Client: The target is the acyl carrier protein from Streptomycetaceae: MTEHPTTTAGLTPDVEDLLVRELRVKPEALAADATLEEAGLDSLSLVELSVMLSELLDSKVSEDEIHDARTVGGLAVLVENKRRGR

The starting nanobody, numbered sequentially along the chain, is: EVQLLESGGGLVQPGGSLRLSCAASGRIGLIGLMAWFRQAPGKERELVSEITFAGNTNYADSVKGRFTISRDNSKNTLYLQMNSLKPEDTAVYYCNARIIQSGRLGDYWGQGTLVTVSS

Computed backbone of the complex, before any changes:
Amino acid sequence: MTEHPTTTAGLTPDVEDLLVRELRVKPEALAADATLEEAGLDSLSLVELSVMLSELLDSKVSEDEIHDARTVGGLAVLVENKRRGR
Amino acid sequence: EVQLLESGGGLVQPGGSLRLSCAASGRIGLIGLMAWFRQAPGKERELVSEITFAGNTNYADSVKGRFTISRDNSKNTLYLQMNSLKPEDTAVYYCNARIIQSGRLGDYWGQGTLVTVSS
Repeated sequence: MTEHPTTTAGLTPDVEDLLVRELRVKPEALAADATLEEAGLDSLSLVELSVMLSELLDSKVSEDEIHDARTVGGLAVLVENKRRGR
Repeated sequence: EVQLLESGGGLVQPGGSLRLSCAASGRIGLIGLMAWFRQAPGKERELVSEITFAGNTNYADSVKGRFTISRDNSKNTLYLQMNSLKPEDTAVYYCNARIIQSGRLGDYWGQGTLVTVSS
């Protein structure tokens, strides 16, 4: 039940690593209710994130899908859905 | 299998220059952050410089203005231009890369290339 309470906004470590190390997002900005803009992701960053997530998840992740997630928590749900083969 | 191979090390006089290369081989999906680390005898391995997929760079204070990191994504190759070399730059230099392959993000290291700066 509570065995996964600690990931920031529900992000897996590999996705968090891409945001922090590749896209230079500060870890403290990764609150679940933060919008992607509040986390520091601009439109160019979303293009790069789309490319990197598509490769990491072995599934197409479009900029529109990322945009529609709106928040860091929404992004985490999007990632989980892609891993489940949706 | 993904492998990183450094080259370009050698013996050089103080004030000289060397250019290190690190070629990534294997089936590579995407190479993210790449970095050079170095380890001098008896010391901890330390970050020298890093460069993101987008080309953003960072440098250790001890090498700023003297070293330049770059990458050629079309060749999956990382470079380090080392100018104005000093004896304290003597170390084994290691290439490091975070690579996405087959849906996994892995952390890869080369075997290292020796740089000796000595009169």

Consultant: Every structure and binding outcome here is predicted, and none is measured.

Client: What does G29H/N58S do?

Consultant: It is predicted to weaken binding. In CDR1, His29 hydrogen-bonds to the target's Glu55, which glycine only grazed. In CDR2, Ser58 stays as marginal to the target's Arg24 as asparagine was. The contacts don't explain the loss, and the edits are dropped.

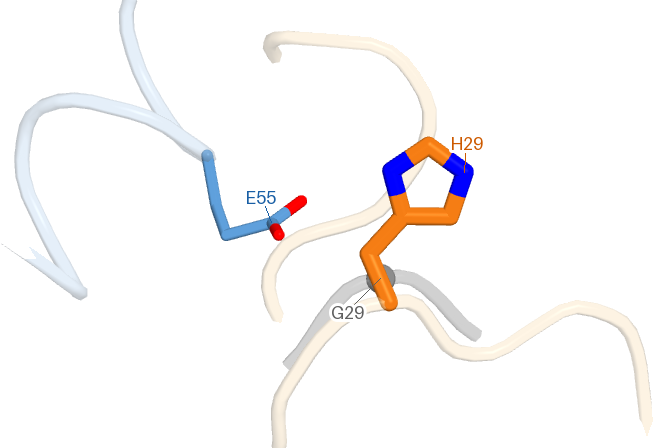
G29H beside Glu55, with the old side chain gray, the new one orange and the target's residues blue. The close-ups each come from a single predicted structure, whose polar contacts are dashed; the description keeps to bonds found in a majority of the models.

Client: And A54R, in CDR2?

Consultant: The model finds it about neutral. Alanine hardly reached the target's Glu48, whereas arginine forms a salt bridge with it, packs against Leu44 and hydrogen-bonds to Ser45. The binder's Leu30 loses the target's Met52, which may cancel the gain. Ala54 stays.

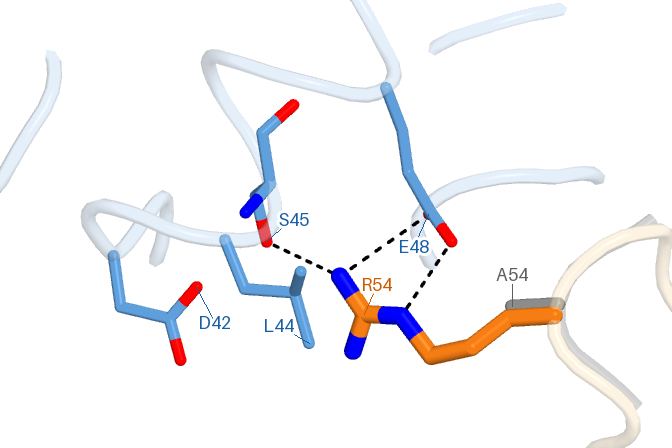
A54R with the target's Asp42, Leu44, Ser45 and Glu48.

Client: What about L30V, in CDR1?

Consultant: That design is predicted to bind worse. Leucine lay against the target's Met52 and Glu55; the shorter valine meets Val51 and Glu55. The binder's Phe53 gains packing but loses its backbone hydrogen bond to the target's Glu22. Leucine's reach may help seat the loops, and it stays.

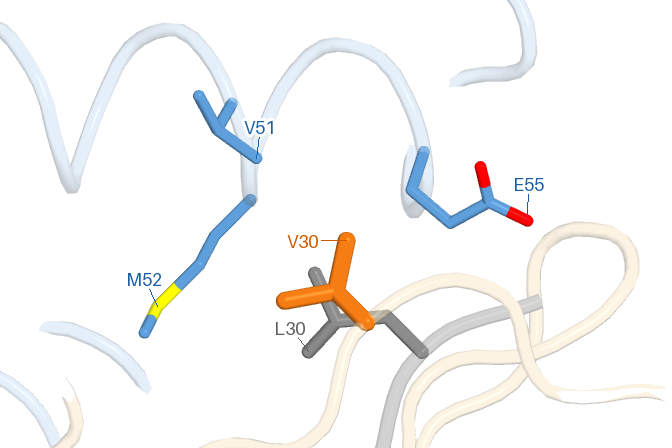
L30V with the target's Val51, Met52 and Glu55.

Client: How does G103K/L105F fare in CDR3?

Consultant: It is less likely to bind, by the model. Lys103 reaches the target's Asp58, while Phe105 trades leucine's contacts with Asp14 and Asp17 for Leu18 and Glu22. Salt bridges appear elsewhere, but Phe53 again loses its backbone bond to the target's Glu22. The binder may be shifting, and neither edit is kept.

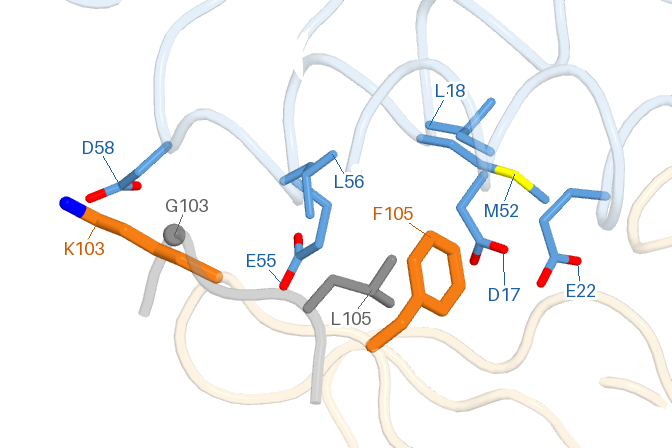
G103K/L105F with target residues including Asp17, Leu18, Glu22 and Asp58.

Client: What happens with G29A/F53L?

Consultant: Predicted binding is far worse, with no reliable placement on the target. Gly29 only skimmed the target's Glu55, and Phe53 bonded to Glu22 through its backbone. CDR1 may need glycine's flexibility, but the leucine could equally be responsible. Both are discarded.

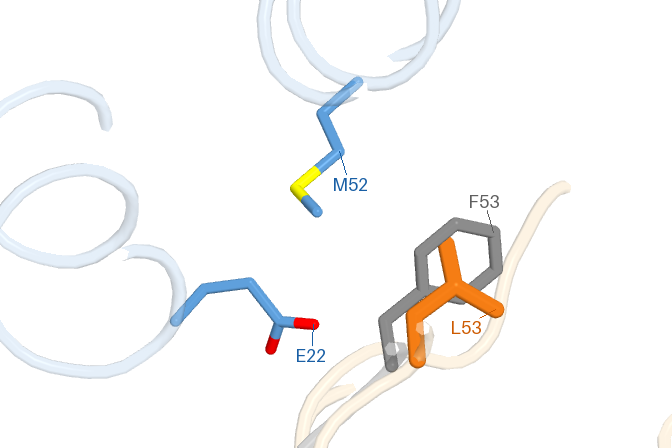
The F53L edit with the target's Glu22 and Met52.

Client: And I100V, in CDR3?

Consultant: It is predicted to bind more weakly. Valine touches the same helical target residues as isoleucine, Glu55 and Leu56. With one carbon fewer, it probably fills that space less well, so Ile100 stays.

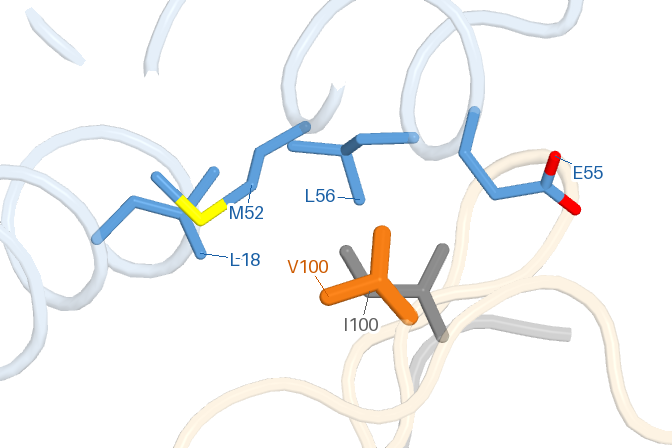
I100V with the target's Leu18, Met52, Glu55 and Leu56.

Client: What does L33Y/F53R do?

Consultant: It is predicted to strengthen binding. Tyr33, in CDR1, preserves leucine's packing on the target's Arg21 and its backbone bond to Glu22. Arg53 keeps its own backbone bond to Glu22 and adds packing and a salt bridge with the target's Glu48, while the binder's Leu105 gains the target's Leu18. The charge pairing plausibly helps, though the edits arrive together. This becomes the best design so far.

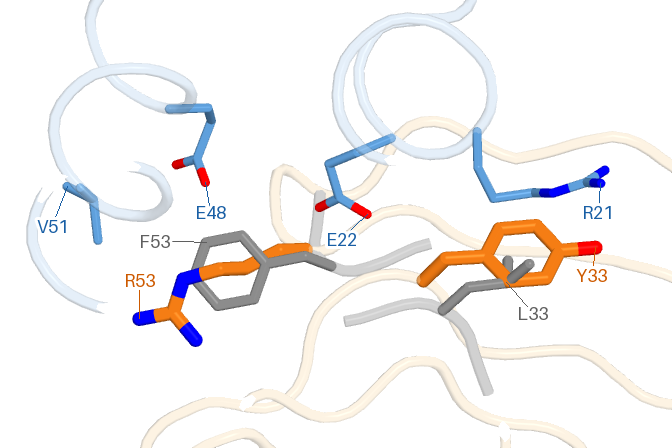
L33Y/F53R with the target's Arg21, Glu22, Glu48 and Val51.

Client: Building on that, what about G32L/N56R?

Consultant: The pair is predicted to be harmful. In CDR1, Leu32 packs against the target's Met52, where glycine only brushed Glu22. In CDR2, Arg56 remains at the fringe of the target's Arg24, a like charge. The binder's Thr52, Ala54 and Leu105 each give up packing, and the pair is dropped.

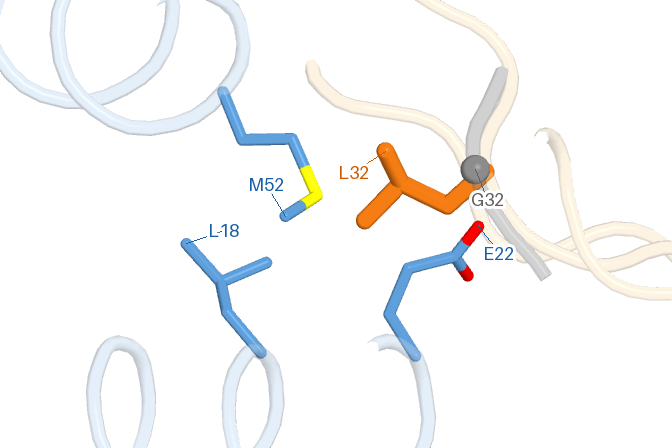
The G32L edit with the target's Leu18, Glu22 and Met52.

Client: And E50I, in CDR2?

Consultant: It is far less likely to bind, by the model, which finds no convincing complex. Glu50 scarcely touches the target's Arg24, so direct contact explains little. Its negative charge may complement that arginine or support the binder's own structure. Glutamate stays.

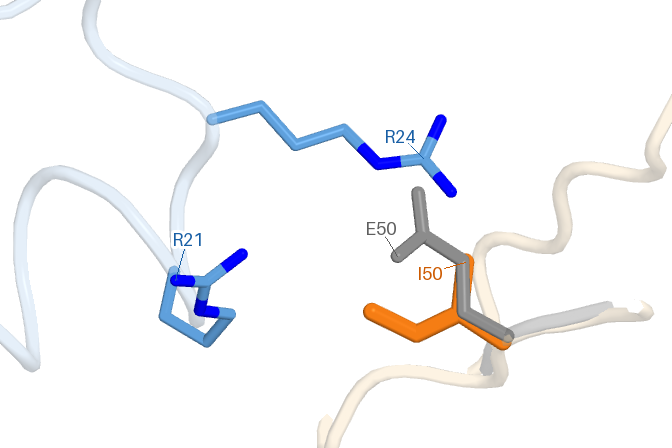
E50I laid onto the earlier design's pose, with the target's Arg21 and Arg24.

Client: What does G32L do alone?

Consultant: Predicted binding is weaker than for the best design so far. Leucine again reaches the target's Met52, but the binder's Ala54, Arg98 and Leu105 lose packing on Glu48, Arg21 and Leu18, respectively. In these surroundings the added bulk seems to displace other contacts, so it is not adopted.

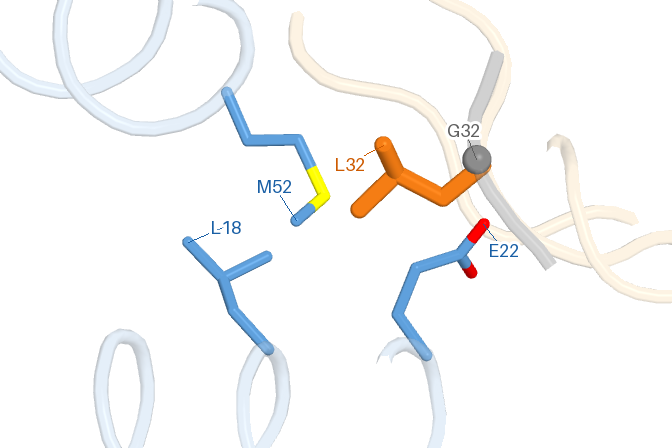
G32L with the target's Leu18, Glu22 and Met52.

Client: How about Y33L/N58D?

Consultant: Predicted binding is essentially unchanged. Asp58 forms a salt bridge with the target's Arg24, which asparagine hardly touched. Leu33 keeps the backbone bond to Glu22 but lacks tyrosine's packing on Arg21, and the binder's Arg53 loses its bond to Glu22. Gains and losses may balance, and the best design so far stands.

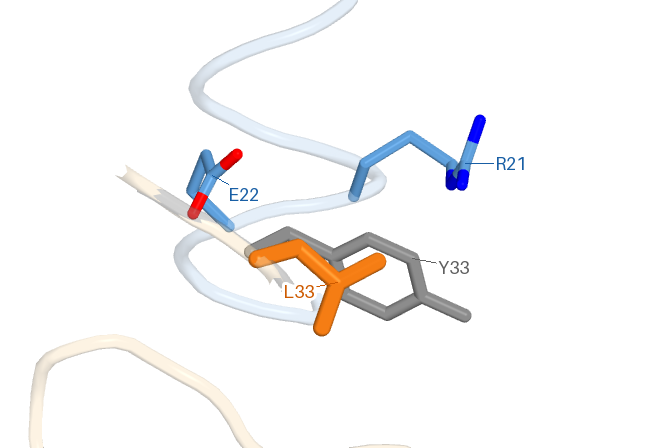
The Y33L edit with the target's Arg21 and Glu22.

Client: What comes of N56Q/I100R?

Consultant: It is predicted to bind much worse, and no dependable pose emerges. The binder's Asn56 was peripheral, but Ile100 rested on the target's Glu55 and Leu56. A long, charged side chain may suit that partly hydrophobic spot poorly, although this trial doesn't isolate it. Neither edit is kept.

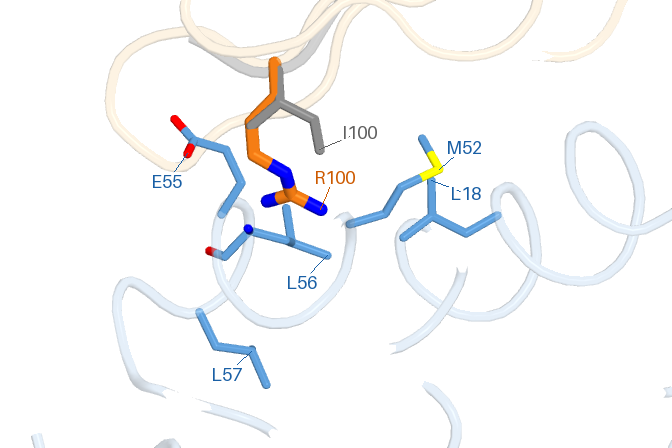
I100R laid onto the earlier design's pose, with target residues including Met52, Glu55 and Leu56.

Client: And G29D/R104P?

Consultant: The model makes it far less likely to bind and cannot settle on a placement. Gly29 and CDR3's Arg104 only skimmed the target's Glu55 and Leu56, respectively. Aspartate could repel Glu55, and proline could distort CDR3. Both are rejected.

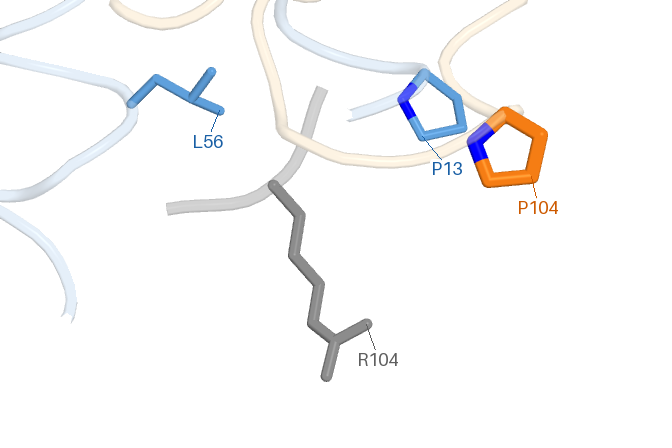
R104P laid onto the earlier design's pose, with the target's Pro13 and Leu56.

Client: What about D107E, in CDR3?

Consultant: It is predicted to be harmless, with no real gain. Neither acid holds a steady contact with the target here, and the charge is unchanged. Asp107 stays.

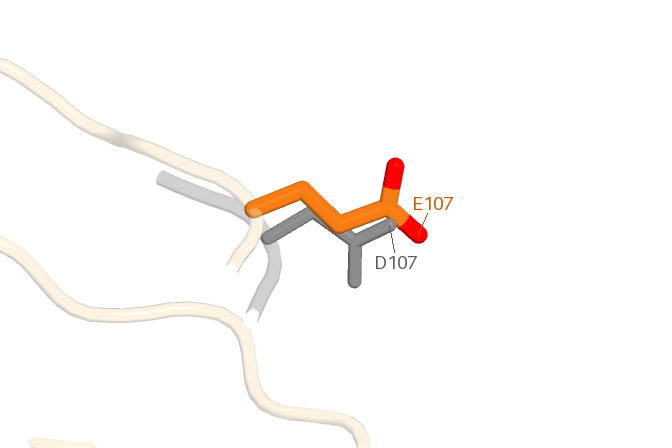
D107E, with no target residue close enough to be drawn.

Client: How does E50Q/R104L fare?

Consultant: It is predicted to weaken binding greatly, leaving no trustworthy pose. Both original residues lay at the margin, near the target's Arg24 and Leu56. As with E50I, the binder loses Glu50's charge, which may matter, but Arg104 changes too. Both originals remain.

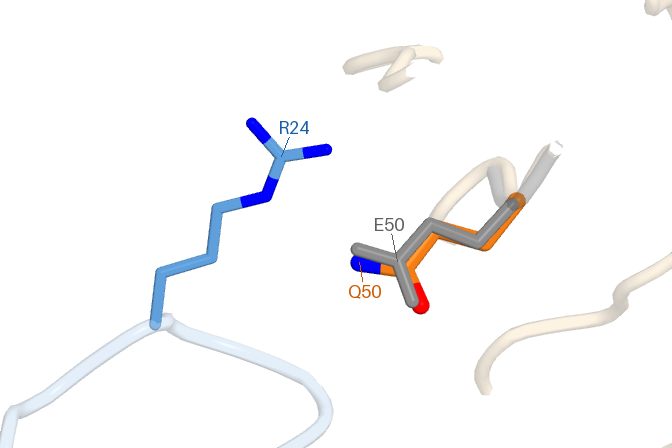
E50Q laid onto the earlier design's pose, with the target's Arg24.

Client: And R53K/L105S?

Consultant: That design is predicted to bind far more weakly, without a credible complex. Arg53 paired with the target's Glu48, and Leu105 covered Asp14, Asp17 and Leu18. Lysine preserves the charge, but small, polar serine probably cannot replace that packing. Either could contribute, and both are dropped.

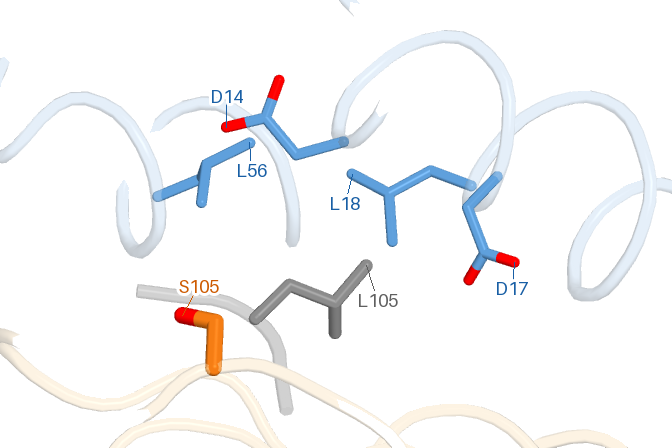
L105S laid onto the earlier design's pose, with the target's Asp14, Asp17, Leu18 and Leu56.

Client: What does N56W do?

Consultant: It is predicted to bind more tightly. Tryptophan packs against Arg24, in a target loop, which asparagine only grazed in the best design so far. A broad aromatic ring suits arginine's flat, charged end, possibly through a cation–π interaction. Trp56 is carried forward.

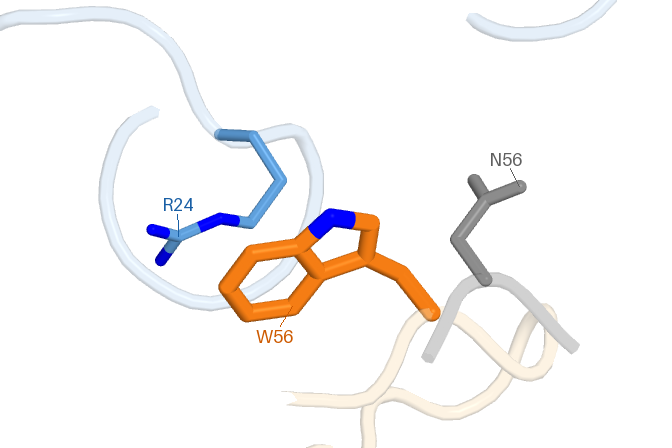
N56W with the target's Arg24.

Client: With that in place, what about G32L/R98L?

Consultant: The pair is predicted to be helpful, and it is kept. In CDR3, Arg98 had a salt bridge with the target's Asp17 but sat near the like-charged Arg21. Leu98 gives up the bridge and packs on Arg21, which now pairs with the binder's Asp107. Leu32 lies against the target's Glu22 and Met52, and the binder's Ala54 gains a backbone bond to Glu22.

Relieving repulsion may be the key, since G32L alone was predicted to be harmful earlier. However, R98L is never tried alone, and Trp56 is now present too.

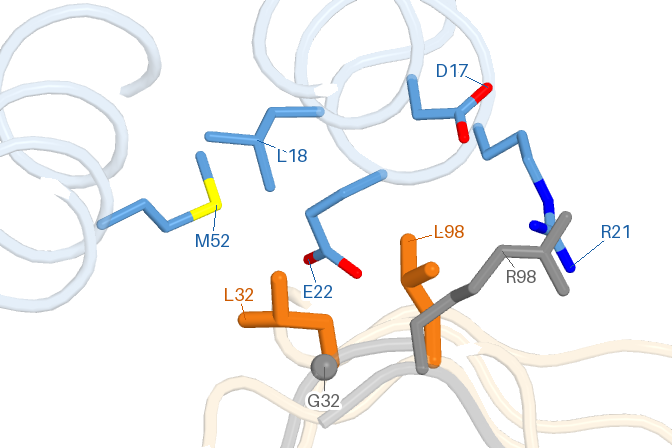
G32L/R98L with the target's Asp17, Leu18, Arg21, Glu22 and Met52.

Client: Which design is best overall?

Consultant: The one carrying G32L/L33Y/F53R/N56W/R98L. It is predicted to bind far better than the start, and its interface is modelled with confidence.

Its sequence is: EVQLLESGGGLVQPGGSLRLSCAASGRIGLILYMAWFRQAPGKERELVSEITRAGWTNYADSVKGRFTISRDNSKNTLYLQMNSLKPEDTAVYYCNALIIQSGRLGDYWGQGTLVTVSS

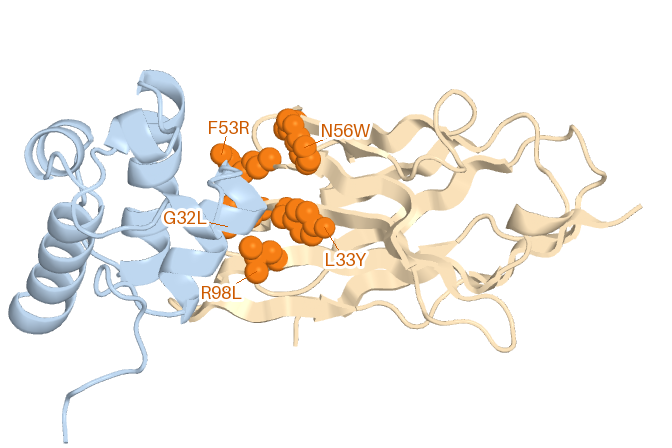
The final complex, with the target pale blue, the binder pale orange and the side chains that differ from the start as orange spheres.

Client: So what does this target want from a binder?

Consultant: The predictions favor hydrophobic side chains with enough reach on its helices. The binder's Leu30 and Ile100 cover the target's Met52, Ile100 also meets Glu55 and Leu56, and Leu105 covers Asp14 and Leu18. Leu32 joins them, but is favored only in the design that also has Leu98 and Trp56.

Around the target's arginines, they favor aromatic or aliphatic packing and nearby acids: Tyr33, Leu98 and Asp107 at Arg21, and Thr52 and Trp56 at Arg24. The target's Glu22 takes backbone hydrogen bonds from the binder's Tyr33, Arg53 and Ala54. Arginine is favored at 53 alongside Tyr33, though its salt bridge to the target's Glu48 is not evident in the final model.

The predictions argue against shortening the binder's Leu30 or Ile100, against removing Glu50's charge and, more tentatively, against positive charge facing the target's arginines. Changes to Gly29, Arg104 and Leu105 appear only in unfavorable pairs, so they call for caution. A new salt bridge or hydrogen bond is not enough to improve predicted binding, especially when existing contacts are lost.